Editing a minibinder against 2-iminobutanoate/2-iminopropanoate deaminase

The target was 2-iminobutanoate/2-iminopropanoate deaminase from the Terrabacteria group.

Target sequence: MKIIDSKNAPKAIGPYSQAIELSNGLMFLSGQLGLVPETMELEKGIEAQTNQILKNIENVLKEAGYEKNNVVKTTILLSDINDFTVVNEIYGKFFEDHKPARSTFAVKALPKNALIEIEAIAHK

Starting minibinder sequence: RTEVAIRLSGRNADEMINRAFRLLKANGYSNNPVGLIDHSAGDYGIIILFIEVDDDDAEELLELLEDFAEEAEEENEDLDASAEVLDS

All structures and binding outcomes described here were predicted by computation, and none was measured.

In trial 1, F21Q/P33N gave a complex predicted to be weaker than that of the starting design, which remained the parent, meaning the best design so far. Binder F21, in helix 1, had rested against target I81 and F84, while binder loop residue P33 grazed target I81 and N82. The variant could not be placed reliably on the target. Polar glutamine may have been a poor substitute for a ring facing hydrophobic side chains, although losing the rigid proline could also have mattered.

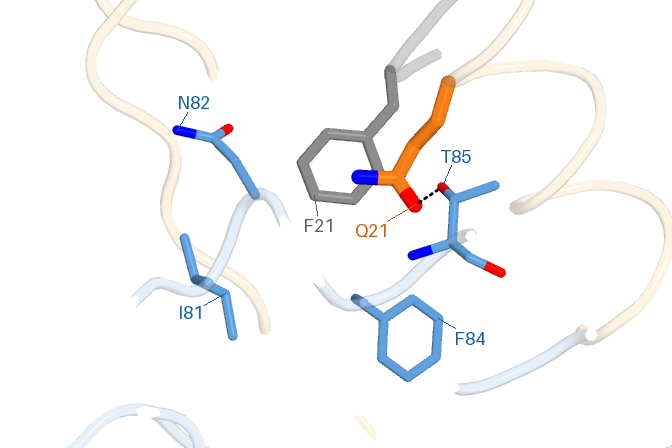
F21Q near target I81, N82, F84 and T85, with the old side chain in gray, the new one in orange and target residues in blue. Only one of the repeated predictions is pictured each time, with dashes for its possible hydrogen bonds; the text counts only contacts that most of the models share.

In trial 2, the F21V/D38N/H39Y variant was predicted to perform worse against the target than the parent, and its pose was uncertain. In binder strand 2, D38 had formed a salt bridge with target R102 and hydrogen bonds with target T104. Its neighbour H39 had hydrogen-bonded to target S103 and lain against F105. The edits removed the charge at 38, enlarged the ring at 39 and shrank the hydrophobic group at 21, any of which could have contributed.

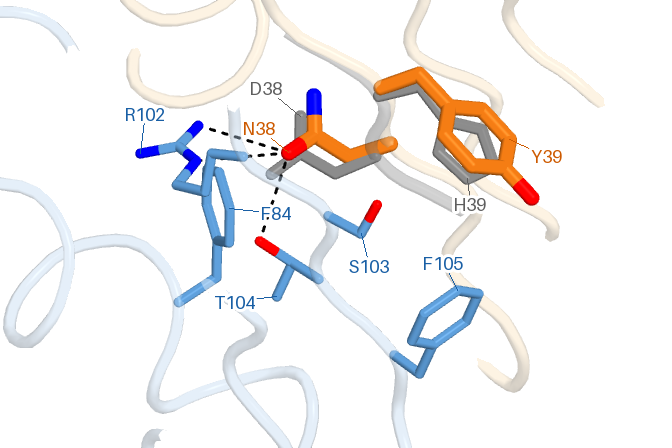
D38N and H39Y with target F84, R102, S103, T104 and F105.

I17P/G35I, in trial 3, was likely detrimental to binding relative to the parent. Binder I17 had packed against target F84, and binder G35, in strand 2, had only brushed target I81. No dependable model of the new complex emerged. Proline lacks the backbone amide hydrogen that a helix relies on, so it may have distorted helix 1, while isoleucine may have crowded the space around position 35.

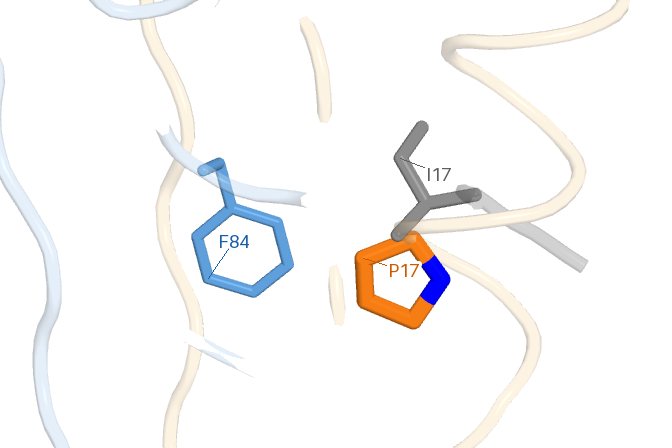
I17P beside target F84.

The computed outcome of G35N/A41I, in trial 4, was a less stable complex, so the starting design stayed as the parent. Both edits enlarged small residues in binder strand 2, where G35 had lain near target I81 and A41 against target A101. Crowding was a plausible cause, but the variant's placement was too uncertain to show it.

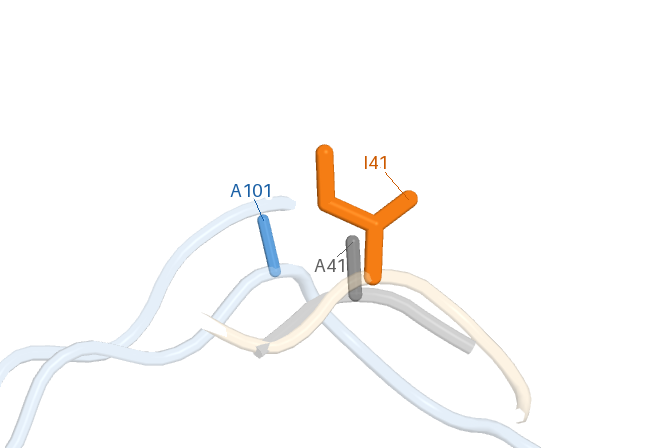
A41I beside target A101.

Trial 5 produced a binder carrying N18T/D38E, which outperformed the parent in predicted binding and replaced it. In helix 1, T18 touched target T85 as the asparagine had. Binder E38 kept the salt bridge to target R102, the packing against F84 and T104, and the backbone pairing and side-chain hydrogen bond with T104, though an additional bond to that residue's backbone disappeared. Binder P33 settled against target I81, while binder D14 lost its salt bridge to target R102, S40 lost a hydrogen bond to the same arginine, and A41 left target A101. The longer glutamate may have let the binder sit differently while preserving the charge pair, but its effect was not separated from that of T18.

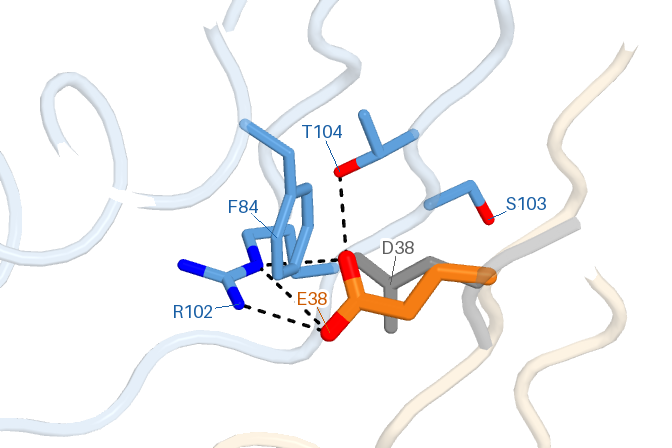
D38E with target F84, R102, S103 and T104.

With this parent as the baseline, S9D/F21L/L23V raised predicted affinity in trial 6 and was carried forward. Binder positions 9, in strand 1, and 23, in helix 1, had no lasting contact with the target before or after. L21 only skimmed target I81, N82, F84 and T85, whereas the phenylalanine had packed against I81 and F84. Elsewhere, binder D14 gained contact with target N88, and binder I37 with target F105. The smaller leucine may have allowed neighbouring surfaces to meet, though the other edits could have acted through the fold.

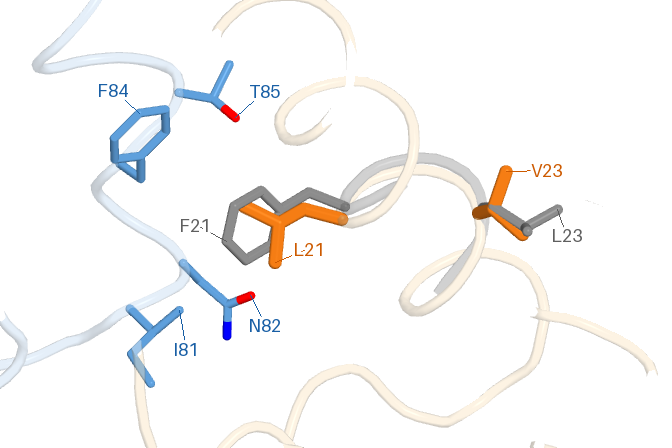
F21L and L23V with target I81, N82, F84 and T85.

Owing to L36F/E38W, the modelled complex weakened greatly in trial 7. In the parent, binder L36 lay against target I81, F84 and T104 and made a backbone hydrogen bond with target A106, while E38 paired with target R102. The variant had no reliable pose. Tryptophan could not supply the salt bridge, and its bulk may have obstructed the pairing of binder and target strands.

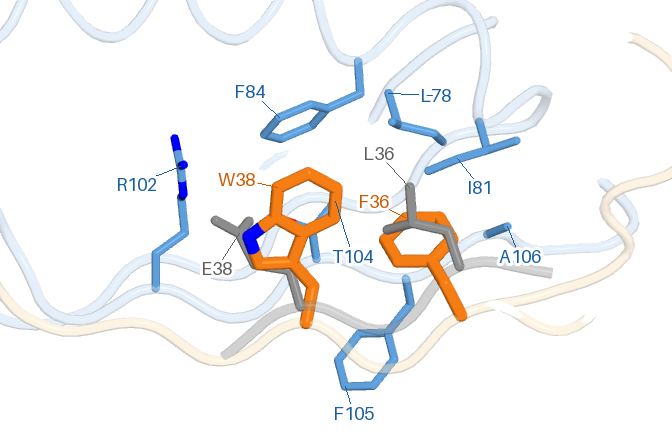
L36F and E38W with target L78, I81, F84, R102, T104, F105 and A106.

In trial 8, the D14G/L36F variant was predicted to perform on par with the parent and was not kept. Binder F36 preserved the leucine's packing and its backbone bond to target A106. In helix 1, G14 gave up the aspartate's hydrogen bond to target N88 and scarcely reached F84 or N88. Unless the edits offset each other, both were tolerated, which pointed to E38W as the likelier problem in the previous trial.

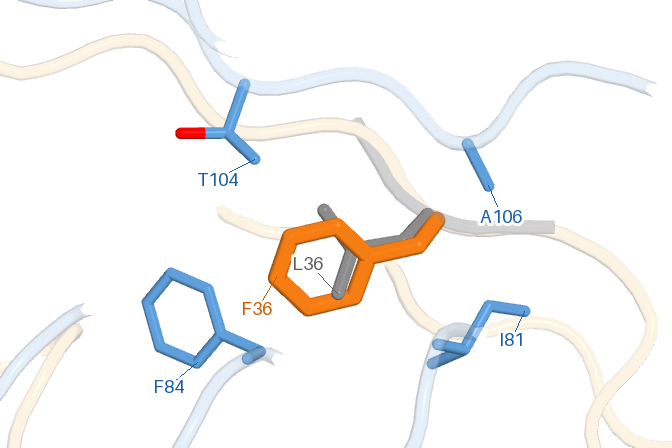
L36F with target I81, F84, T104 and A106.

S30L/G35D/H39Y, in trial 9, was likely very detrimental to binding relative to the parent. Binder loop residue S30 had made a backbone hydrogen bond to target N82, G35 had lain close to target I81 and A106, and H39 had engaged target S103 and F105. The new contacts could not be established. Aspartate may have brought a charge too near nonpolar side chains, and tyrosine may have fitted poorly in the histidine's place.

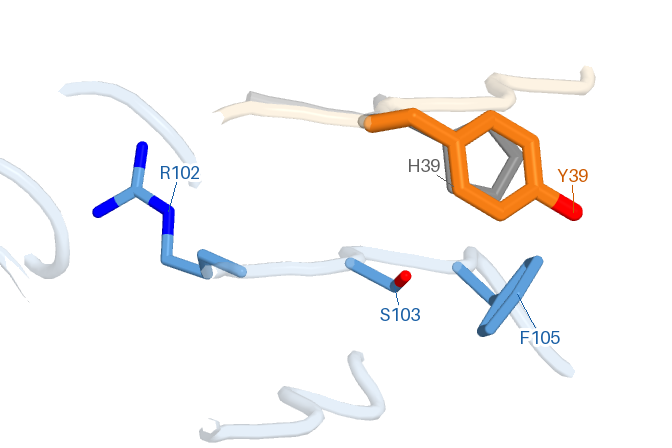
H39Y with target R102, S103 and F105.

The predicted outcome of L36V/G42Q, in trial 10, was a strongly destabilized complex with no well-defined arrangement. Valine is shorter than leucine and branches nearer the backbone, so it may have failed to cover target I81, F84 and T104, which both leucine and phenylalanine had reached. Binder G42, in a loop just touching target K99, might also have provided flexibility that glutamine could not.

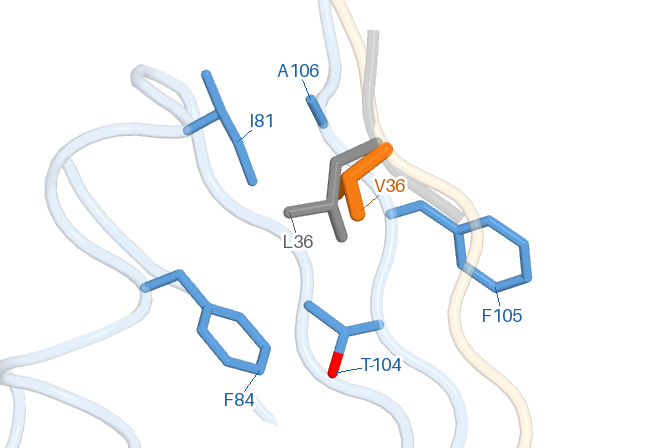
L36V with target I81, F84, T104, F105 and A106.

Trial 11 gave a binder carrying D14L/T18Q, which matched the parent in predicted binding and did not replace it. L14 still lay against target F84 and N88 but lost the hydrogen bond to N88. Binder Q18, a helical turn away, exchanged contact with target T85 for F84 and N88 and supplied its own hydrogen bond to N88. Binder L21 gained packing against target F84, while L36 lost it with target T104. These exchanges may have roughly cancelled.

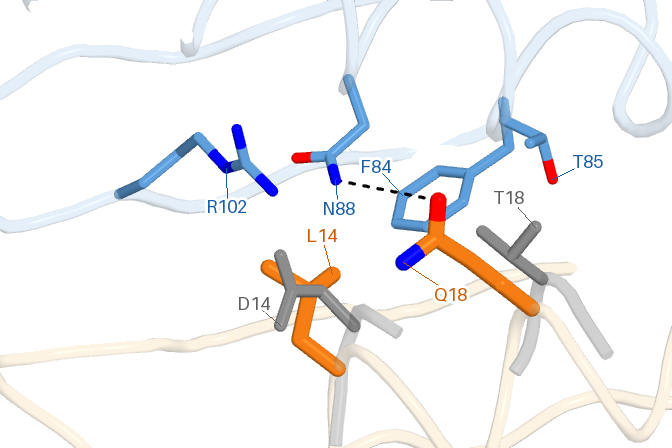
D14L and T18Q with target F84, T85, N88 and R102.

With the parent as the baseline, E38D/H39L lowered predicted affinity in trial 12. Binder D38 retained the glutamate's contacts, but L39 lost the histidine's hydrogen bond to target S103 and its packing against F105. Further along the strand, binder L36 lost its backbone bond to target A106, and I37 came away from target F105. Binder D14 traded its hydrogen bond to target N88 for a salt bridge with R102, and S40 regained a hydrogen bond to that arginine. These gains apparently did not make up for the looser strand.

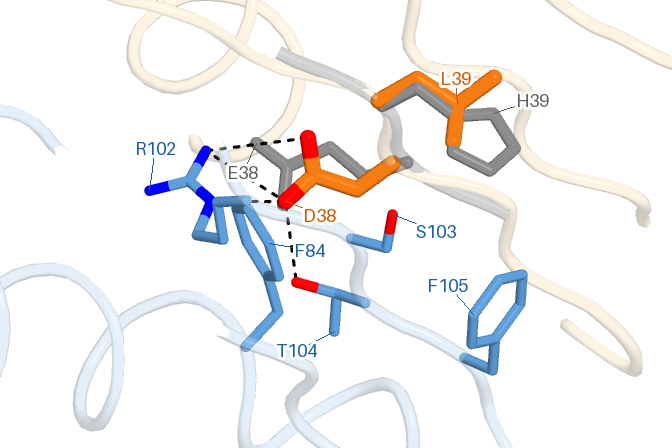
E38D and H39L with target F84, R102, S103, T104 and F105.

Owing to E38D/H39M, the complex was predicted to weaken in trial 13. Binder M39 merely grazed target R102, and D38 kept its salt bridge but no longer packed against target F84. The links from binder L36 to target A106 and from binder I37 to target F105 were again lost. Neither methionine nor leucine reproduced the contacts of histidine's polar ring, although both came with the shorter acid at 38, so the causes could not be separated.

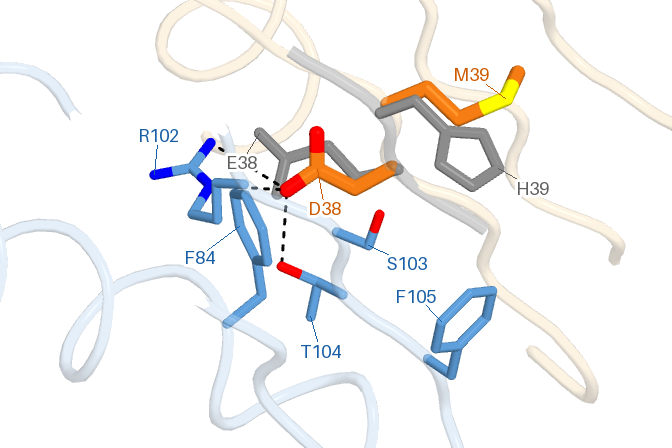
E38D and H39M with target F84, R102, S103, T104 and F105.

In trial 14, the R22E/L86V variant was predicted to perform better against the target and became the parent. Neither binder position 22, in helix 1, nor 86, in a loop, held a persistent contact with the target in either design. The edits reversed a charge and shortened a hydrophobic side chain, but the contacts did not explain the gain.

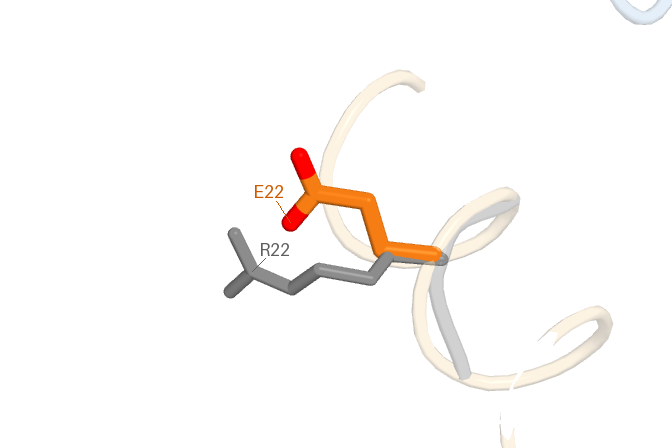
R22E in the binder, with no target residue close enough to be drawn.

D14S/E38D, in trial 15, was likely detrimental to binding relative to the new parent. Binder S14 left target F84 and N88 and hydrogen-bonded to target R102, to which binder S40 also gained a bond. D38 kept its salt bridge but lost contact with target F84. Even with H39 retained, binder L36 lost its bond to target A106 and I37 its packing against target F105. This recurring pattern suggested that glutamate's extra methylene helped keep that part of the strand seated.

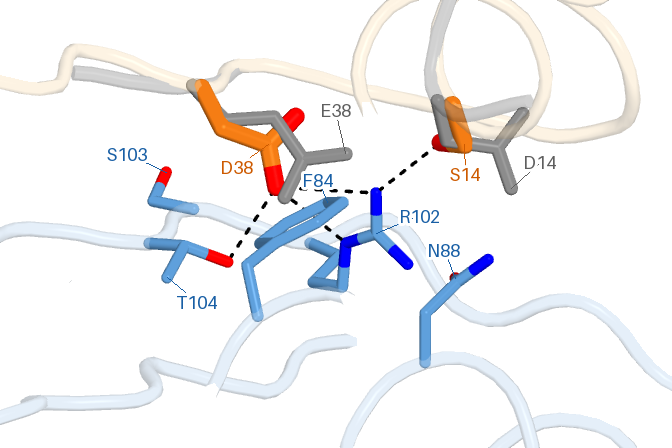
E38D and D14S with target F84, N88, R102, S103 and T104.

The computed outcome of I17F/D78E, in trial 16, was a more stable complex, and both edits were carried forward. Binder F17 lay against target F84 as the isoleucine had, now pairing one aromatic side chain with another. Binder L49, in strand 3, came into contact with target I81, while L36 lost its packing against target T104. Binder loop position 78 had no steady contact before or after, so fuller hydrophobic coverage around F17 was the likelier explanation, though that edit was not tested alone.

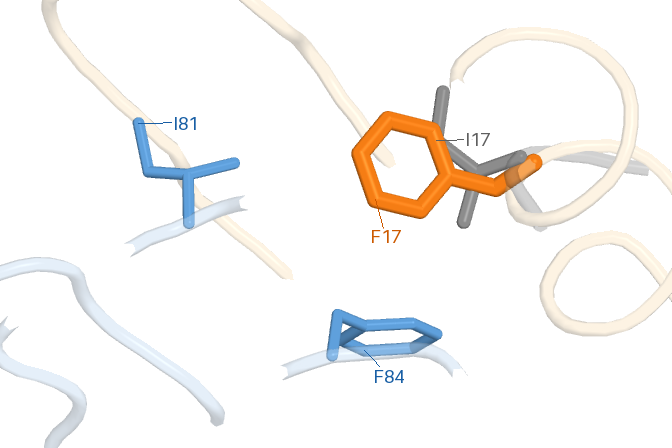
I17F with target I81 and F84.

Trial 17 yielded a binder carrying L21F/E38D, which fell far short of the parent in predicted binding. The restored F21 lay against target N82 rather than its original partners, I81 and F84. D38 kept the local contacts, yet binder L36 again lost its bond to target A106, I37 left target F105, and D14 lost its packing against target N88. Binder D14 and S40 gained interactions with target R102, and L36 with target F84, apparently without compensating. A ring at 21 may have been hard to accommodate beside F17, adding to the cost of the shorter acid.

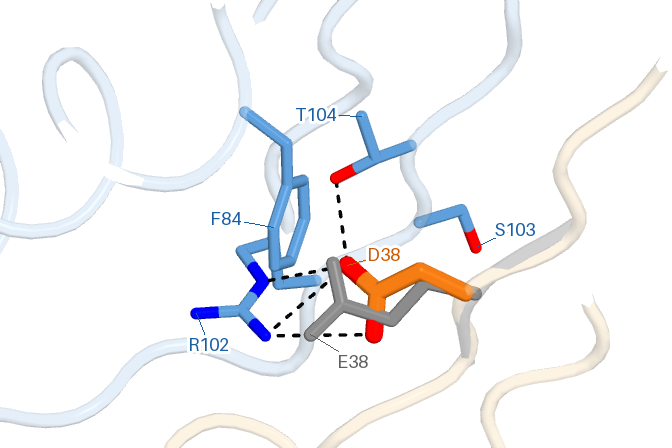
E38D with target F84, R102, S103 and T104.

With the parent as the baseline, D14Y/S40M sharply lowered predicted affinity in trial 18. Binder Y14 still touched target F84 and N88 and hydrogen-bonded to N88, while M40, in strand 2, kept the backbone bond to target R102. Binder P33 lost contact with target I81, whereas L36 gained packing against target F84 and E38 a hydrogen bond to the backbone of target T104. Both new side chains were much bulkier, but these modest contact changes did not account for so large a drop.

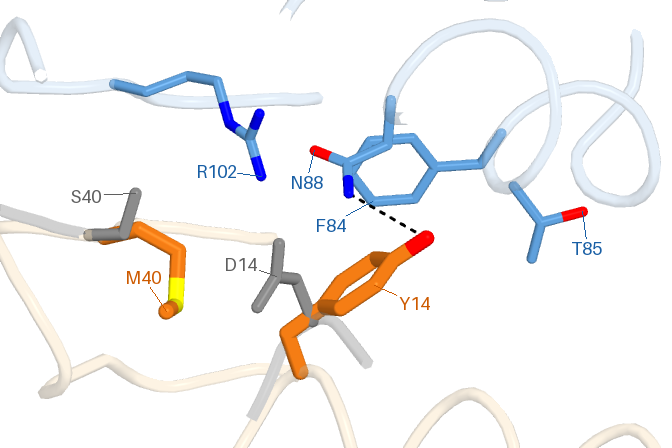
D14Y and S40M with target F84, T85, N88 and R102.

Owing to T18N/S40D, the modelled complex weakened greatly in trial 19, and the parent was retained. Binder N18 gained a hydrogen bond to target T85 but lacked the contact that threonine had by then with target F84. Binder D40 added a salt bridge to target R102, and D14 lost its packing against target N88. The new polar bonds may not have repaid the cost of shedding water, and D40 may have repelled binder E38, which already engaged the same arginine.

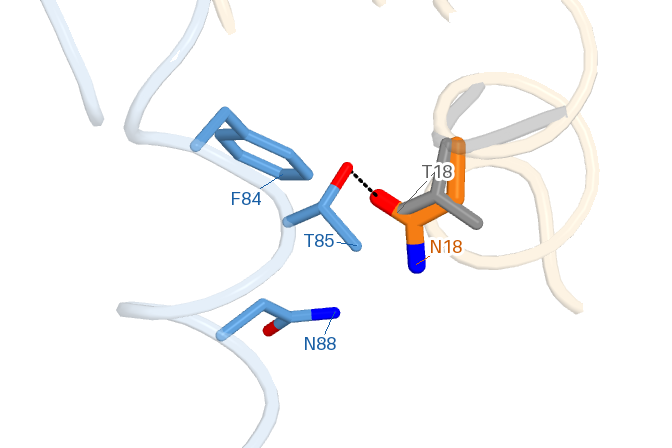
T18N with target F84, T85 and N88.

The best design overall came from trial 16 and carried S9D/I17F/N18T/F21L/R22E/L23V/D38E/D78E/L86V. It was predicted to bind far better than the starting design, with a confidently modelled interface.

Final sequence: RTEVAIRLDGRNADEMFTRALEVLKANGYSNNPVGLIEHSAGDYGIIILFIEVDDDDAEELLELLEDFAEEAEEENEELDASAEVVDS

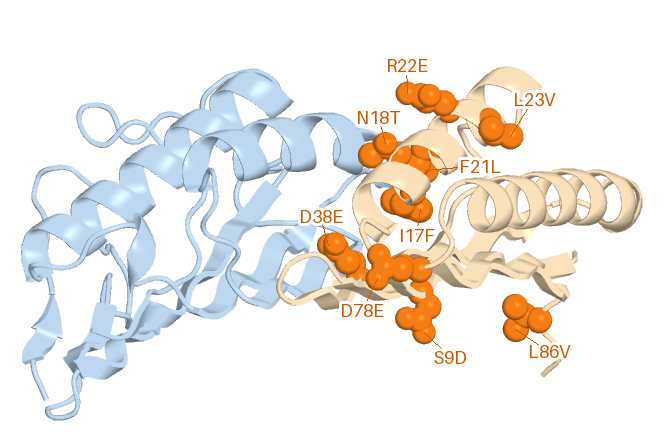
The whole final complex, with the target in pale blue, the binder in pale orange and side chains that differ from the start as orange spheres.

Against this target, the predictions favored a binder strand paired along the target's own, with backbone hydrogen bonds from binder positions 36, 38 and 40 to target A106, T104 and R102, respectively. At 38 they favored glutamate, which paired with target R102 while the rest of the strand stayed in contact. At 39 they favored histidine, whose ring served both target S103 and F105, with binder I37 also covering F105. Position 36 suited a large hydrophobic side chain, leucine or phenylalanine, and position 40 did best with its small serine.

Over target I81, F84 and T85, the predictions favored largely nonpolar coverage from binder F17, T18, P33 and L49, with a lightly touching leucine at 21. Binder D14 reached target N88, although variants with glycine or leucine there held level. At the edges, binder S30 hydrogen-bonded to target N82, and binder D43 formed a salt bridge with target K99.

The predictions disfavored variants that shortened or removed the acid at binder position 38, replaced H39, shrank L36, put proline in helix 1, or enlarged the small residues at 35 and 40 to 42. Extra polar bonds to target R102 were repeatedly accompanied by poorer predicted binding when packing was lost elsewhere. Because every trial combined edits, these preferences for individual positions remained inferences.